Side-chain swaps in a minibinder against a Kurthia PH domain protein

The target was a bacterial PH domain protein from Kurthia, possibly a single domain of a longer chain. Its site consisted of an exposed beta strand with neighboring helices and loops, and the binder was a miniprotein of 72 residues. All structures and changes in binding described here were predicted by computation, not measured.

Target sequence: MDIYAQEALYKTLLPHEKIEYSLNGLHADEKMNRLFKCSTLVAATTEHIYLCMTDDESYQIRSISYEQIEAIYQRNRVLSGREIIILTKNKRYSISHIEEANLHHFMQFVQSAWKKKSAYRLFQEQESEETGA

Starting binder sequence: MSDKEIVRLARELEKKFPDKIESVEVKVNKKYGFLEVWLNTKDGNISIPAGRKSPKEIEKQKKELEKEFGKN

In silico complex, binder last:
């Protein structure tokens, strides 16, 4: 990823966030034609997963809060290679052709961060229902 | 005042209204470096105007967006 894309990503991070793991792959949203995939850096912090997508005209950085994630998992496919699937309420993200050796550590980190945020969200929902004043 | 403040505004709104704002999206044009900020919601995407950069205008925009997302 070039220096301009890195600068845009750092402008998007919250002030306290640090990128703990990152990897590269190809992204194709379910709404997009599967023949159209773009180079994507996937960067993980303790609070978000960032997709930094690159096409001919722009860098597009999207934040995905762990609180929005309903499932995140790895799968291996012959044609798409190693792939990460992120399911949110409204979208399915597929990042394919991942060749980095650190994919295992990336997945351990994001799944751990996801479980922590899911637990906090459940506590907040319970407290909101129980709060009378 | 700057692109950084507009991105910060969007990220603050994302944290304050997680039930309504699913993600923040930042798009940077490769040729000119223009930055666009979007709030992606269940009902659609909302652009935060980038052409207004005075601190007073940013604060006014912040208050308008907080009021909009504060509605049920």
């Amino acid at each position: 990823m070039d220096i301009y894309a890195q600068e845009a990503l750092y402008k998007t991070l919250l002030p306290h966030e640090k990128i703990e793991y990152s990897l590269n792959g190809l992204h194709a949203d379910e709404k997009m034609n599967r023949l159209f995939k773009c180079s994507t850096l996937v960067a993980a912090t303790t609070e978000h997963i960032y997709l930094c997508m690159t096409d001919d005209e722009s860098y597009q950085i999207r934040s995905i809060s762990y609180e929005q994630i309903e499932a995140i998992y790895q799968r291996n496919r012959v044609l798409s290679g190693r792939e990460i699937i992120i399911l949110t309420k409204n979208k399915r993200y597929s990042i394919s052709h991942i060749e980095e050796a650190n994919l295992h550590h990336f997945m351990q980190f994001v799944q751990s961060a996801w479980k922590k945020k899911s637990a906090y969200r459940l506590f907040q929902e319970q407290e909101s229902e129980e709060t009378g004043a | 005042m700057s692109d950084k403040e507009i991105v910060r505004l969007a990220r603050e709104l994302e944290k304050k209204f997680p039930d309504k704002i699913e993600s923040v999206e930042v798009k940077v044009n490769k040729k000119y470096g223009f930055l666009e900020v979007w709030l992606n919601t269940k009902d659609g995407n909302i652009s935060i105007p980038a052409g207004r950069k005075s601190p007073k205008e940013i604060e006014k925009q912040k208050k308008e967006l907080e009021k909009e997302f504060g509605k049920n």

In the starting design, the backbones of binder Val24, Val26, Val28 and Lys30 paired with target Ser63, Ile61, Tyr59 and Glu57, respectively. Alongside, the binder's first helix placed Arg11 against target Thr12, Leu14, His48 and Tyr50. Each variant was built from and compared with the best design so far, called the reference, and its swaps were carried forward only if it became the new reference.

The first variant changed glutamate 14 to leucine, asparagine 29 to aspartate and isoleucine 48 to leucine. Helical Glu14 had hydrogen-bonded to target Ser63, strand residue Asn29 had grazed target Glu57, and loop residue Ile48 had no lasting contact. The calculation strongly disfavored the combination. No reliable pose emerged, so repulsion between the new aspartate and target Glu57 was only a possibility.

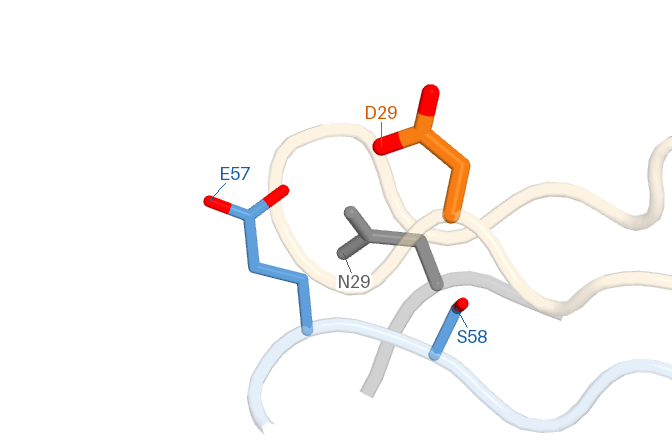
Asparagine 29 to aspartate is overlaid on the reference pose near target Glu57 and Ser58, with the old side chain gray, the new one orange and target residues blue. Dashes in these pictures mark polar contacts in a single prediction; a bond that most other predictions lack is treated as absent in the text.

Glutamate 14 to leucine was next combined with glutamate 22 to lysine and serine 23 to glycine. The glutamates had hydrogen-bonded to target Ser63 and Asn90, respectively, while Ser23, in the first strand, lay against target Arg62. This variant was disfavored. Its placement was uncertain, though a flexible glycine may have loosened the pairing strand.

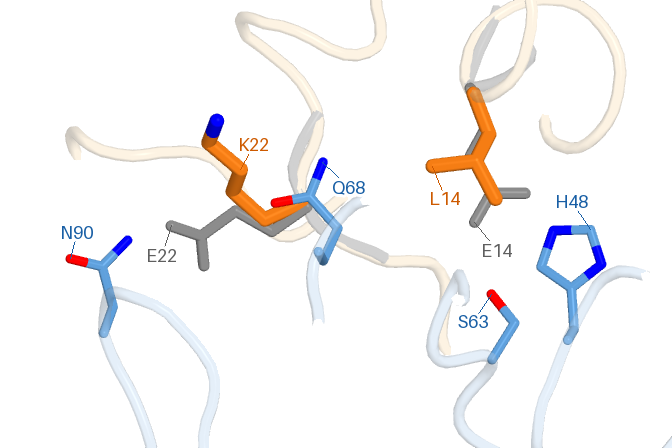
Glutamate 22 to lysine and glutamate 14 to leucine are overlaid on the reference pose near target Ser63 and Asn90.

Another variant changed valine 7 to alanine, glutamate 22 to aspartate and leucine 35 to glutamine. Val7 and Leu35 had brushed the target helix around Lys11, and Glu22 had bonded to target Asn90. The calculation disfavored these swaps. Without a dependable pose, contacts could not explain why.

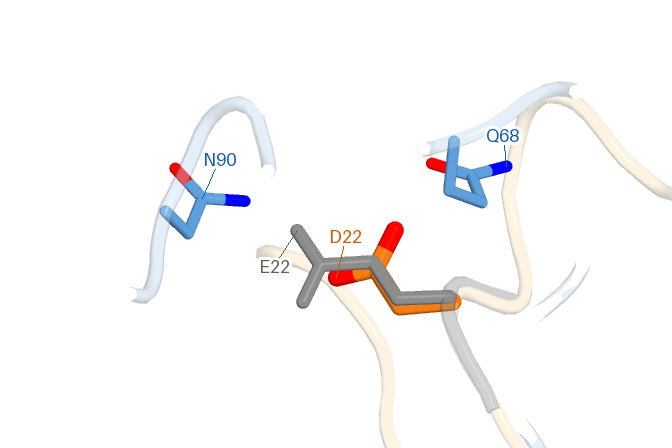
Glutamate 22 to aspartate is overlaid on the reference pose beside target Gln68 and Asn90.

Valine 7 to isoleucine came with lysine 27 to isoleucine and asparagine 45 to lysine. Val7 had lightly touched target Lys11 and Thr12, Lys27 had rested on target Ser58, and Asn45, in the third strand, had no steady partner. The variant was favored and became the reference. Ile7 packed against target Lys11 and Thr12, and Ile27 against target Gln60. Fuller packing and isoleucine's preference for strands may have outweighed placing Lys45 near the positive target residues Lys31 and Arg62.

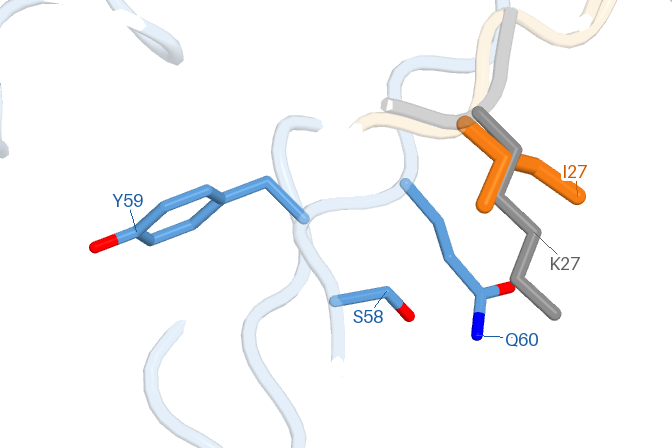
Lysine 27 to isoleucine is shown with target Ser58, Tyr59 and Gln60.

Asparagine 29 to aspartate was then paired with lysine 30 to proline. Asn29 had skimmed target Tyr4 and Glu57, while loop residue Lys30 had bonded to the backbones of target Asp55 and Glu57 and lain along target residues 56 to 59. The pair was strongly disfavored. Asp29 met target Ser58, and Pro30 met target Tyr4 and Tyr59, but both bonds vanished, probably because proline has neither a backbone amide hydrogen nor a side-chain donor.

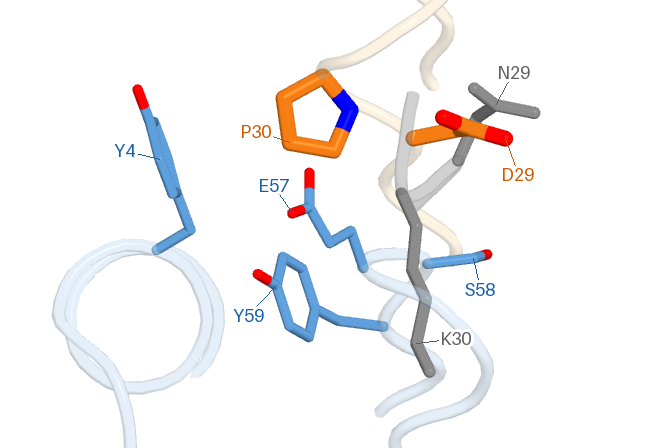
Lysine 30 to proline and asparagine 29 to aspartate appear near target Tyr4, Ser58 and Tyr59, with the old binder overlaid on the new pose.

The next swaps were isoleucine 7 to leucine and glutamate 22 to glycine. Ile7 had contacted target Lys11 and Thr12, and Glu22 had bonded to target Asn90. The calculation disfavored the result. Leu7 retained only target Thr12, and Gly22 scarcely reached target Gln68 and Asn90, so lost contact at either position could have contributed.

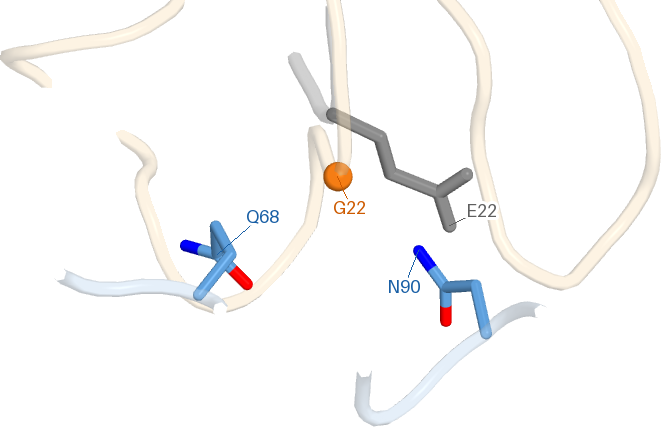
Glutamate 22 to glycine is shown beside target Gln68 and Asn90.

Glutamate 14 to leucine returned alongside lysine 30 to phenylalanine. Glu14 had bonded to target Ser63, and Lys30 to the target backbone at Asp55 and Glu57. This variant was heavily disfavored and could not be placed with confidence. A phenyl ring, unable to donate hydrogen bonds, plausibly suited that acidic turn poorly.

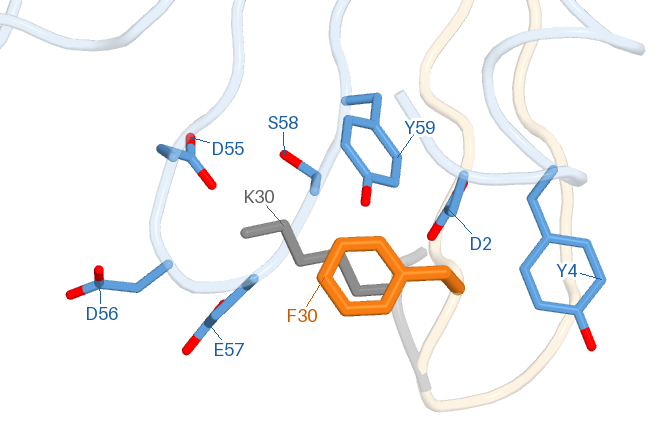
Lysine 30 to phenylalanine is overlaid on the reference pose near target Asp55 through Tyr59.

Lysine 15 to glutamine, valine 26 to alanine and lysine 30 to aspartate followed. Lys15 had grazed target Leu14, Val26 had covered target Thr12, and Lys30 had held the acidic turn. The calculation disfavored the set. Gln15 settled against target Leu14, Ala26 kept only its backbone pairing, and Asp30 left the turn for a salt bridge with target Lys11. The new contacts apparently did not repay the losses.

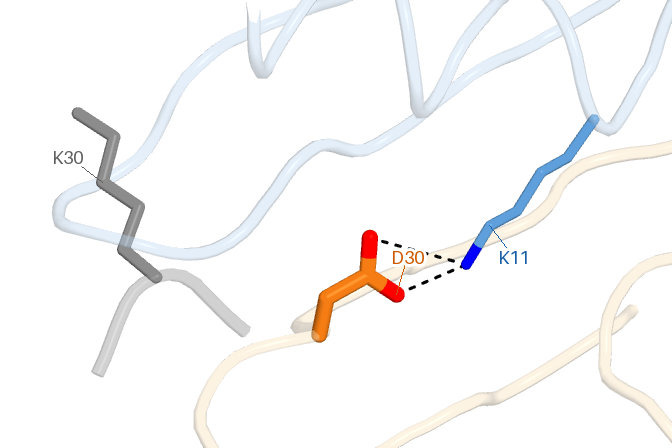
Lysine 30 to aspartate appears with target Lys11, with the old binder overlaid on the new pose.

Another variant changed glutamate 14 to threonine, asparagine 29 to lysine and phenylalanine 69 to leucine. Glu14 had bonded to target Ser63, Asn29 had brushed target Tyr4 and Glu57, and Phe69, in the second helix, had no steady contact. Favored by the calculation, this became the reference. The new side chains made little contact, but binder Arg11 exchanged its bond to target His48 for one to Ser63, and binder Asp19 gained a salt bridge with target Lys89. Binder Glu22 now bonded to target Thr88 and Tyr93 instead of Asn90. The benefit may therefore have been indirect.

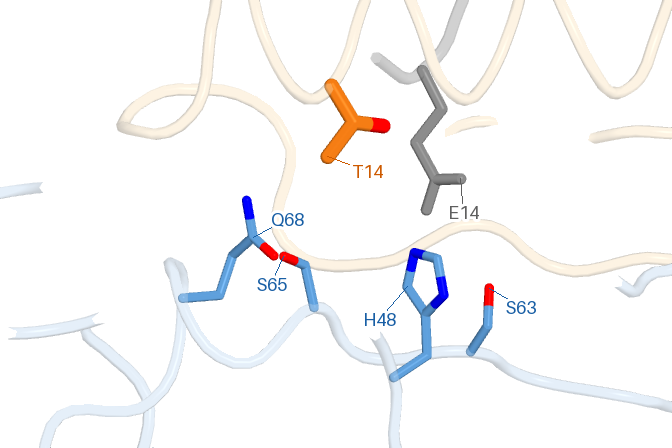
Glutamate 14 to threonine is shown with target His48, Ser63 and Gln68.

Valine 26 to leucine and isoleucine 27 to phenylalanine altered the middle of the pairing strand. Val26 had sat against target Thr12, and Ile27 now only skimmed target Ser58 through Gln60. The calculation strongly disfavored the pair. Both larger residues packed against the target, but binder Val24 lost a bond to target Ser63 and binder Val28 lost contact with target Ala8, suggesting that the bulk disturbed the strand's fit.

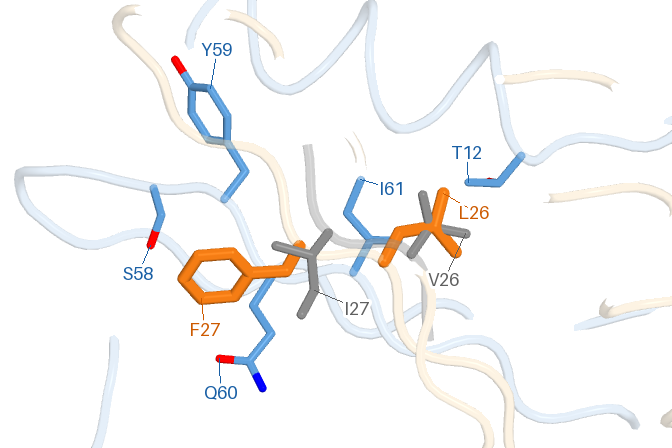
Valine 26 to leucine and isoleucine 27 to phenylalanine appear with target Thr12 and Ser58 through Ile61.

Lysine 15 to glutamate was combined with serine 23 to isoleucine and lysine 30 to proline. Lys15 had lightly touched target Glu47 and Glu67, Ser23 had met target Arg62, and Lys30 had bonded to the acidic turn. The variant was disfavored by a wide margin. No trustworthy pose resulted, although charge repulsion at position 15 and lost donors at position 30 were plausible causes.

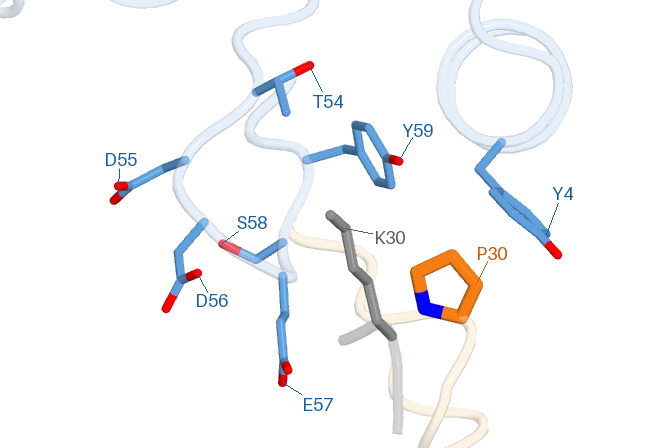
Lysine 30 to proline is shown with target Tyr4 and Thr54 through Tyr59.

Next came serine 23 to glutamate, glutamate 25 to lysine and lysine 29 to isoleucine. Ser23 and Glu25 had both contacted target Arg62, the latter through a salt bridge, while Lys29 had grazed target Glu57 and Ser58. These swaps were strongly disfavored. Glu23 formed salt bridges with target Arg62 and Lys91, and Ile29 stayed peripheral, but Lys25 put a positive charge beside that same arginine. This repulsion, with hydrogen bonds lost elsewhere, probably outweighed the gains.

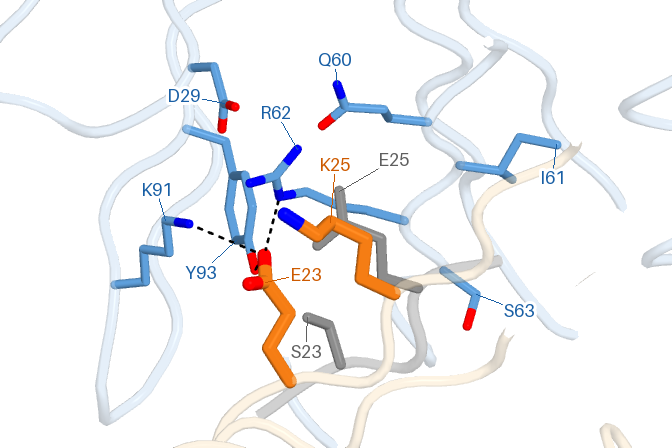
Serine 23 to glutamate and glutamate 25 to lysine appear with target Arg62, Lys91 and Tyr93.

Isoleucine 48 to leucine and lysine 53 to glutamine changed loop residues that had no persistent target contact. The calculation rated the variant about level with the reference, which was retained. Neither new residue engaged the target, consistent with the neutral result, although binder Arg11 lost its bond to target Thr12.

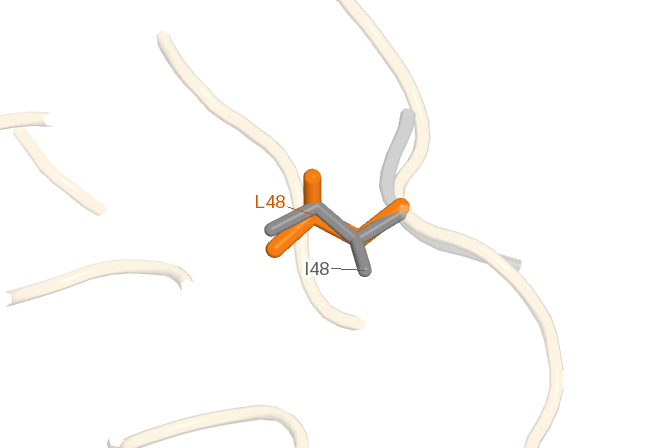
Isoleucine 48 to leucine is shown, with no target residue near enough to draw.

Glutamate 25 to asparagine accompanied lysine 30 to arginine and asparagine 40 to alanine. Glu25 had paired with target Arg62, which Asn40 had only brushed, and Lys30 had held the acidic turn. The calculation heavily disfavored this set. Asn25 hydrogen-bonded to target Gln60 and Arg62, Arg30 kept the turn and added a salt bridge to target Asp2, and Ala40 made no steady contact. Losing the salt bridges at binder positions 25 and 19 may have mattered more than the additions.

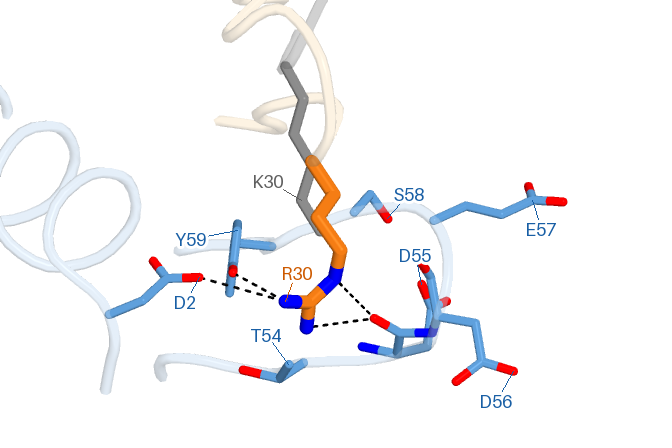
Lysine 30 to arginine is shown with target Asp2 and Thr54 through Tyr59.

Glutamate 22 to lysine, valine 24 to isoleucine and lysine 29 to asparagine all fell in the first strand. Glu22 had bonded to target Thr88 and Tyr93, Val24 had paired with target Ser63, and Lys29 had skimmed target Glu57 and Ser58. The variant was strongly disfavored, and its pose was unresolved. A lysine near target Lys89 and Lys91 was one possible liability.

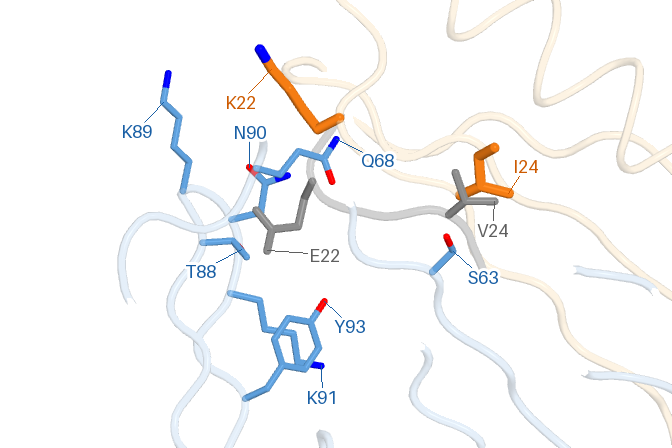
Glutamate 22 to lysine and valine 24 to isoleucine appear with target Ser63, Thr88 through Lys91, and Tyr93.

Threonine 14 to histidine was tried with glutamate 25 to valine and lysine 30 to isoleucine. Thr14 had grazed target Gln68, Glu25 had bridged to target Arg62, and Lys30 had bonded to target Asp55 and Glu57. The calculation disfavored this by a large margin. His14 remained marginal, and both hydrophobic residues preserved packing, but the salt bridge and the bond to target Asp55 disappeared. Packing alone seemed insufficient at these polar sites.

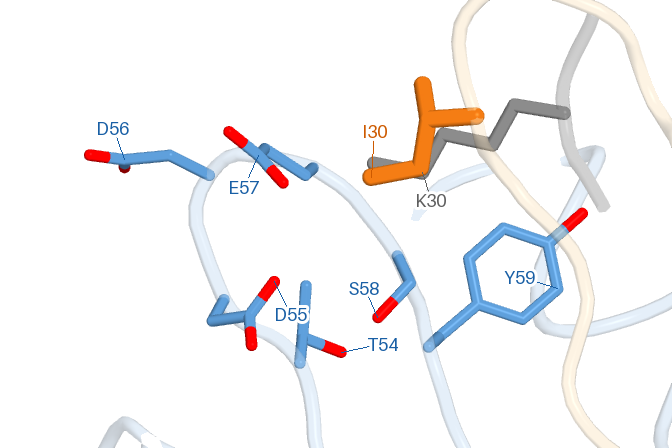
Lysine 30 to isoleucine is shown with target Thr54 through Tyr59.

Aspartate 19 to tyrosine and valine 24 to tyrosine came next. Loop residue Asp19 had formed salt bridges with target Lys89 and Arg121, and Val24 had paired with target Ser63. The variant was strongly disfavored. The binder shifted, Tyr19 hardly reached target Lys89, and Tyr24 leaned on target Ser63 without backbone bonds. Lost charge pairing and crowding of the strand were both likely contributors.

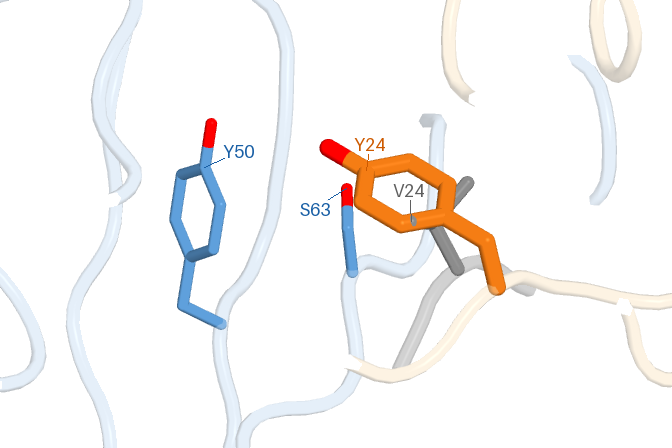
Valine 24 to tyrosine is shown beside target Tyr50 and Ser63.

Leucine 9 to methionine and arginine 11 to lysine altered the first helix. Leu9 had no steady contact, whereas Arg11 had bonded to target Thr12, Tyr50 and Ser63 and lain against target Leu14 and His48. The calculation favored the pair, making it the reference. Binder Lys11 kept those contacts except the one to Ser63 and added a salt bridge with target Glu17. That bridge was the likeliest benefit, although the swaps were not tested separately.

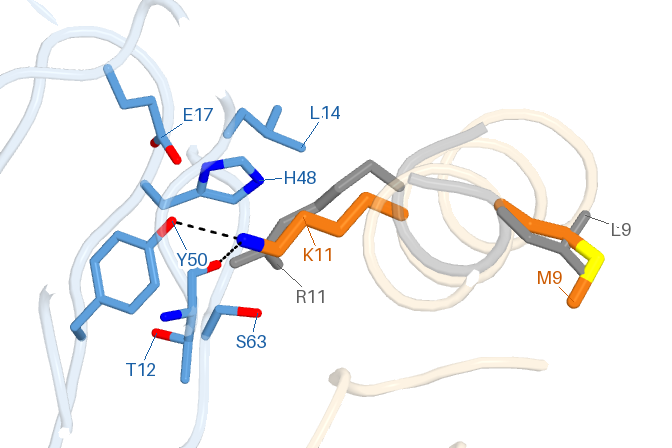
Arginine 11 to lysine and leucine 9 to methionine appear with target Thr12, Leu14, Glu17, His48 and Tyr50.

Isoleucine 7 to methionine was combined with glutamate 25 to tryptophan and glycine 33 to serine. Ile7 had rested on target Thr12, Glu25 had bridged to target Arg62, and Gly33 had brushed target Lys11. The result was heavily disfavored. Met7 and Ser33 made much the same contacts, while Trp25 lay against target Lys31 and Arg62 with no salt bridge. That loss, together with hydrogen bonds lost by binder Lys4, Ile21 and Glu22, probably accounted for the decline.

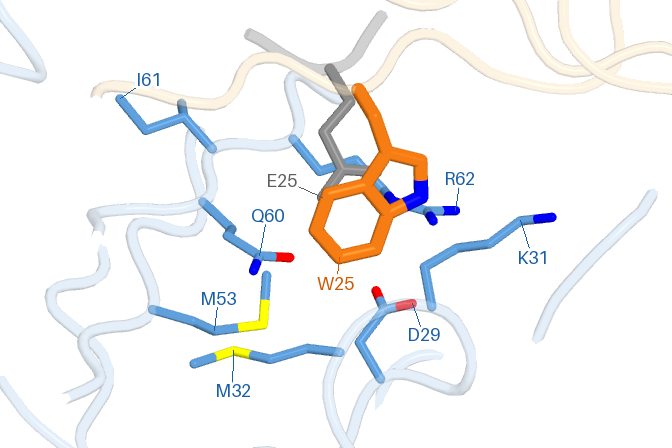
Glutamate 25 to tryptophan is shown with target Lys31, Gln60 and Arg62.

The best design was therefore the variant that introduced Met9 and Lys11, which also inherited Ile7, Thr14, Ile27, Lys29, Lys45 and Leu69. It was strongly favored over the starting design, and its interface was predicted with confidence.

Final binder sequence: MSDKEIIRMAKELTKKFPDKIESVEVIVKKKYGFLEVWLNTKDGKISIPAGRKSPKEIEKQKKELEKELGKN

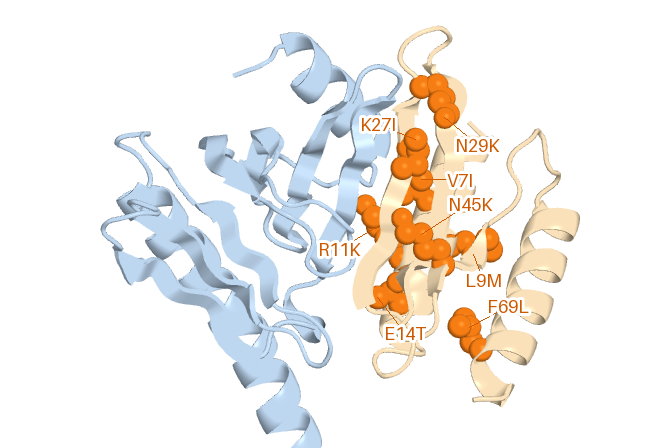
The final complex is shown with the target pale blue, the binder pale orange and side chains that differ from the start as orange spheres.

Overall, the predictions favored a binder strand paired with target Glu57 through Ser63, with compact valines at binder positions 24, 26 and 28 and isoleucine at 27. Polar side chains secured this strand and its flanks: Asp19 faced target Lys89, Glu22 bonded to target Thr88 and Tyr93, Glu25 matched target Arg62, and Lys30 donated hydrogen bonds to the acidic turn. On the binder helix, the preferred design had isoleucine at 7 against target Thr12, lysine at 11 reaching target Glu17, and threonine at 14.

The predictions disfavored variants that enlarged binder residues 24 or 26, shrank 26, placed leucine at 14, or replaced Asp19, Glu22, Glu25 or Lys30, even when new contacts appeared. Because the swaps always came in groups, each positional preference remained an inference. Taken together, they favored preserving backbone pairing and complementary charges over adding bulk.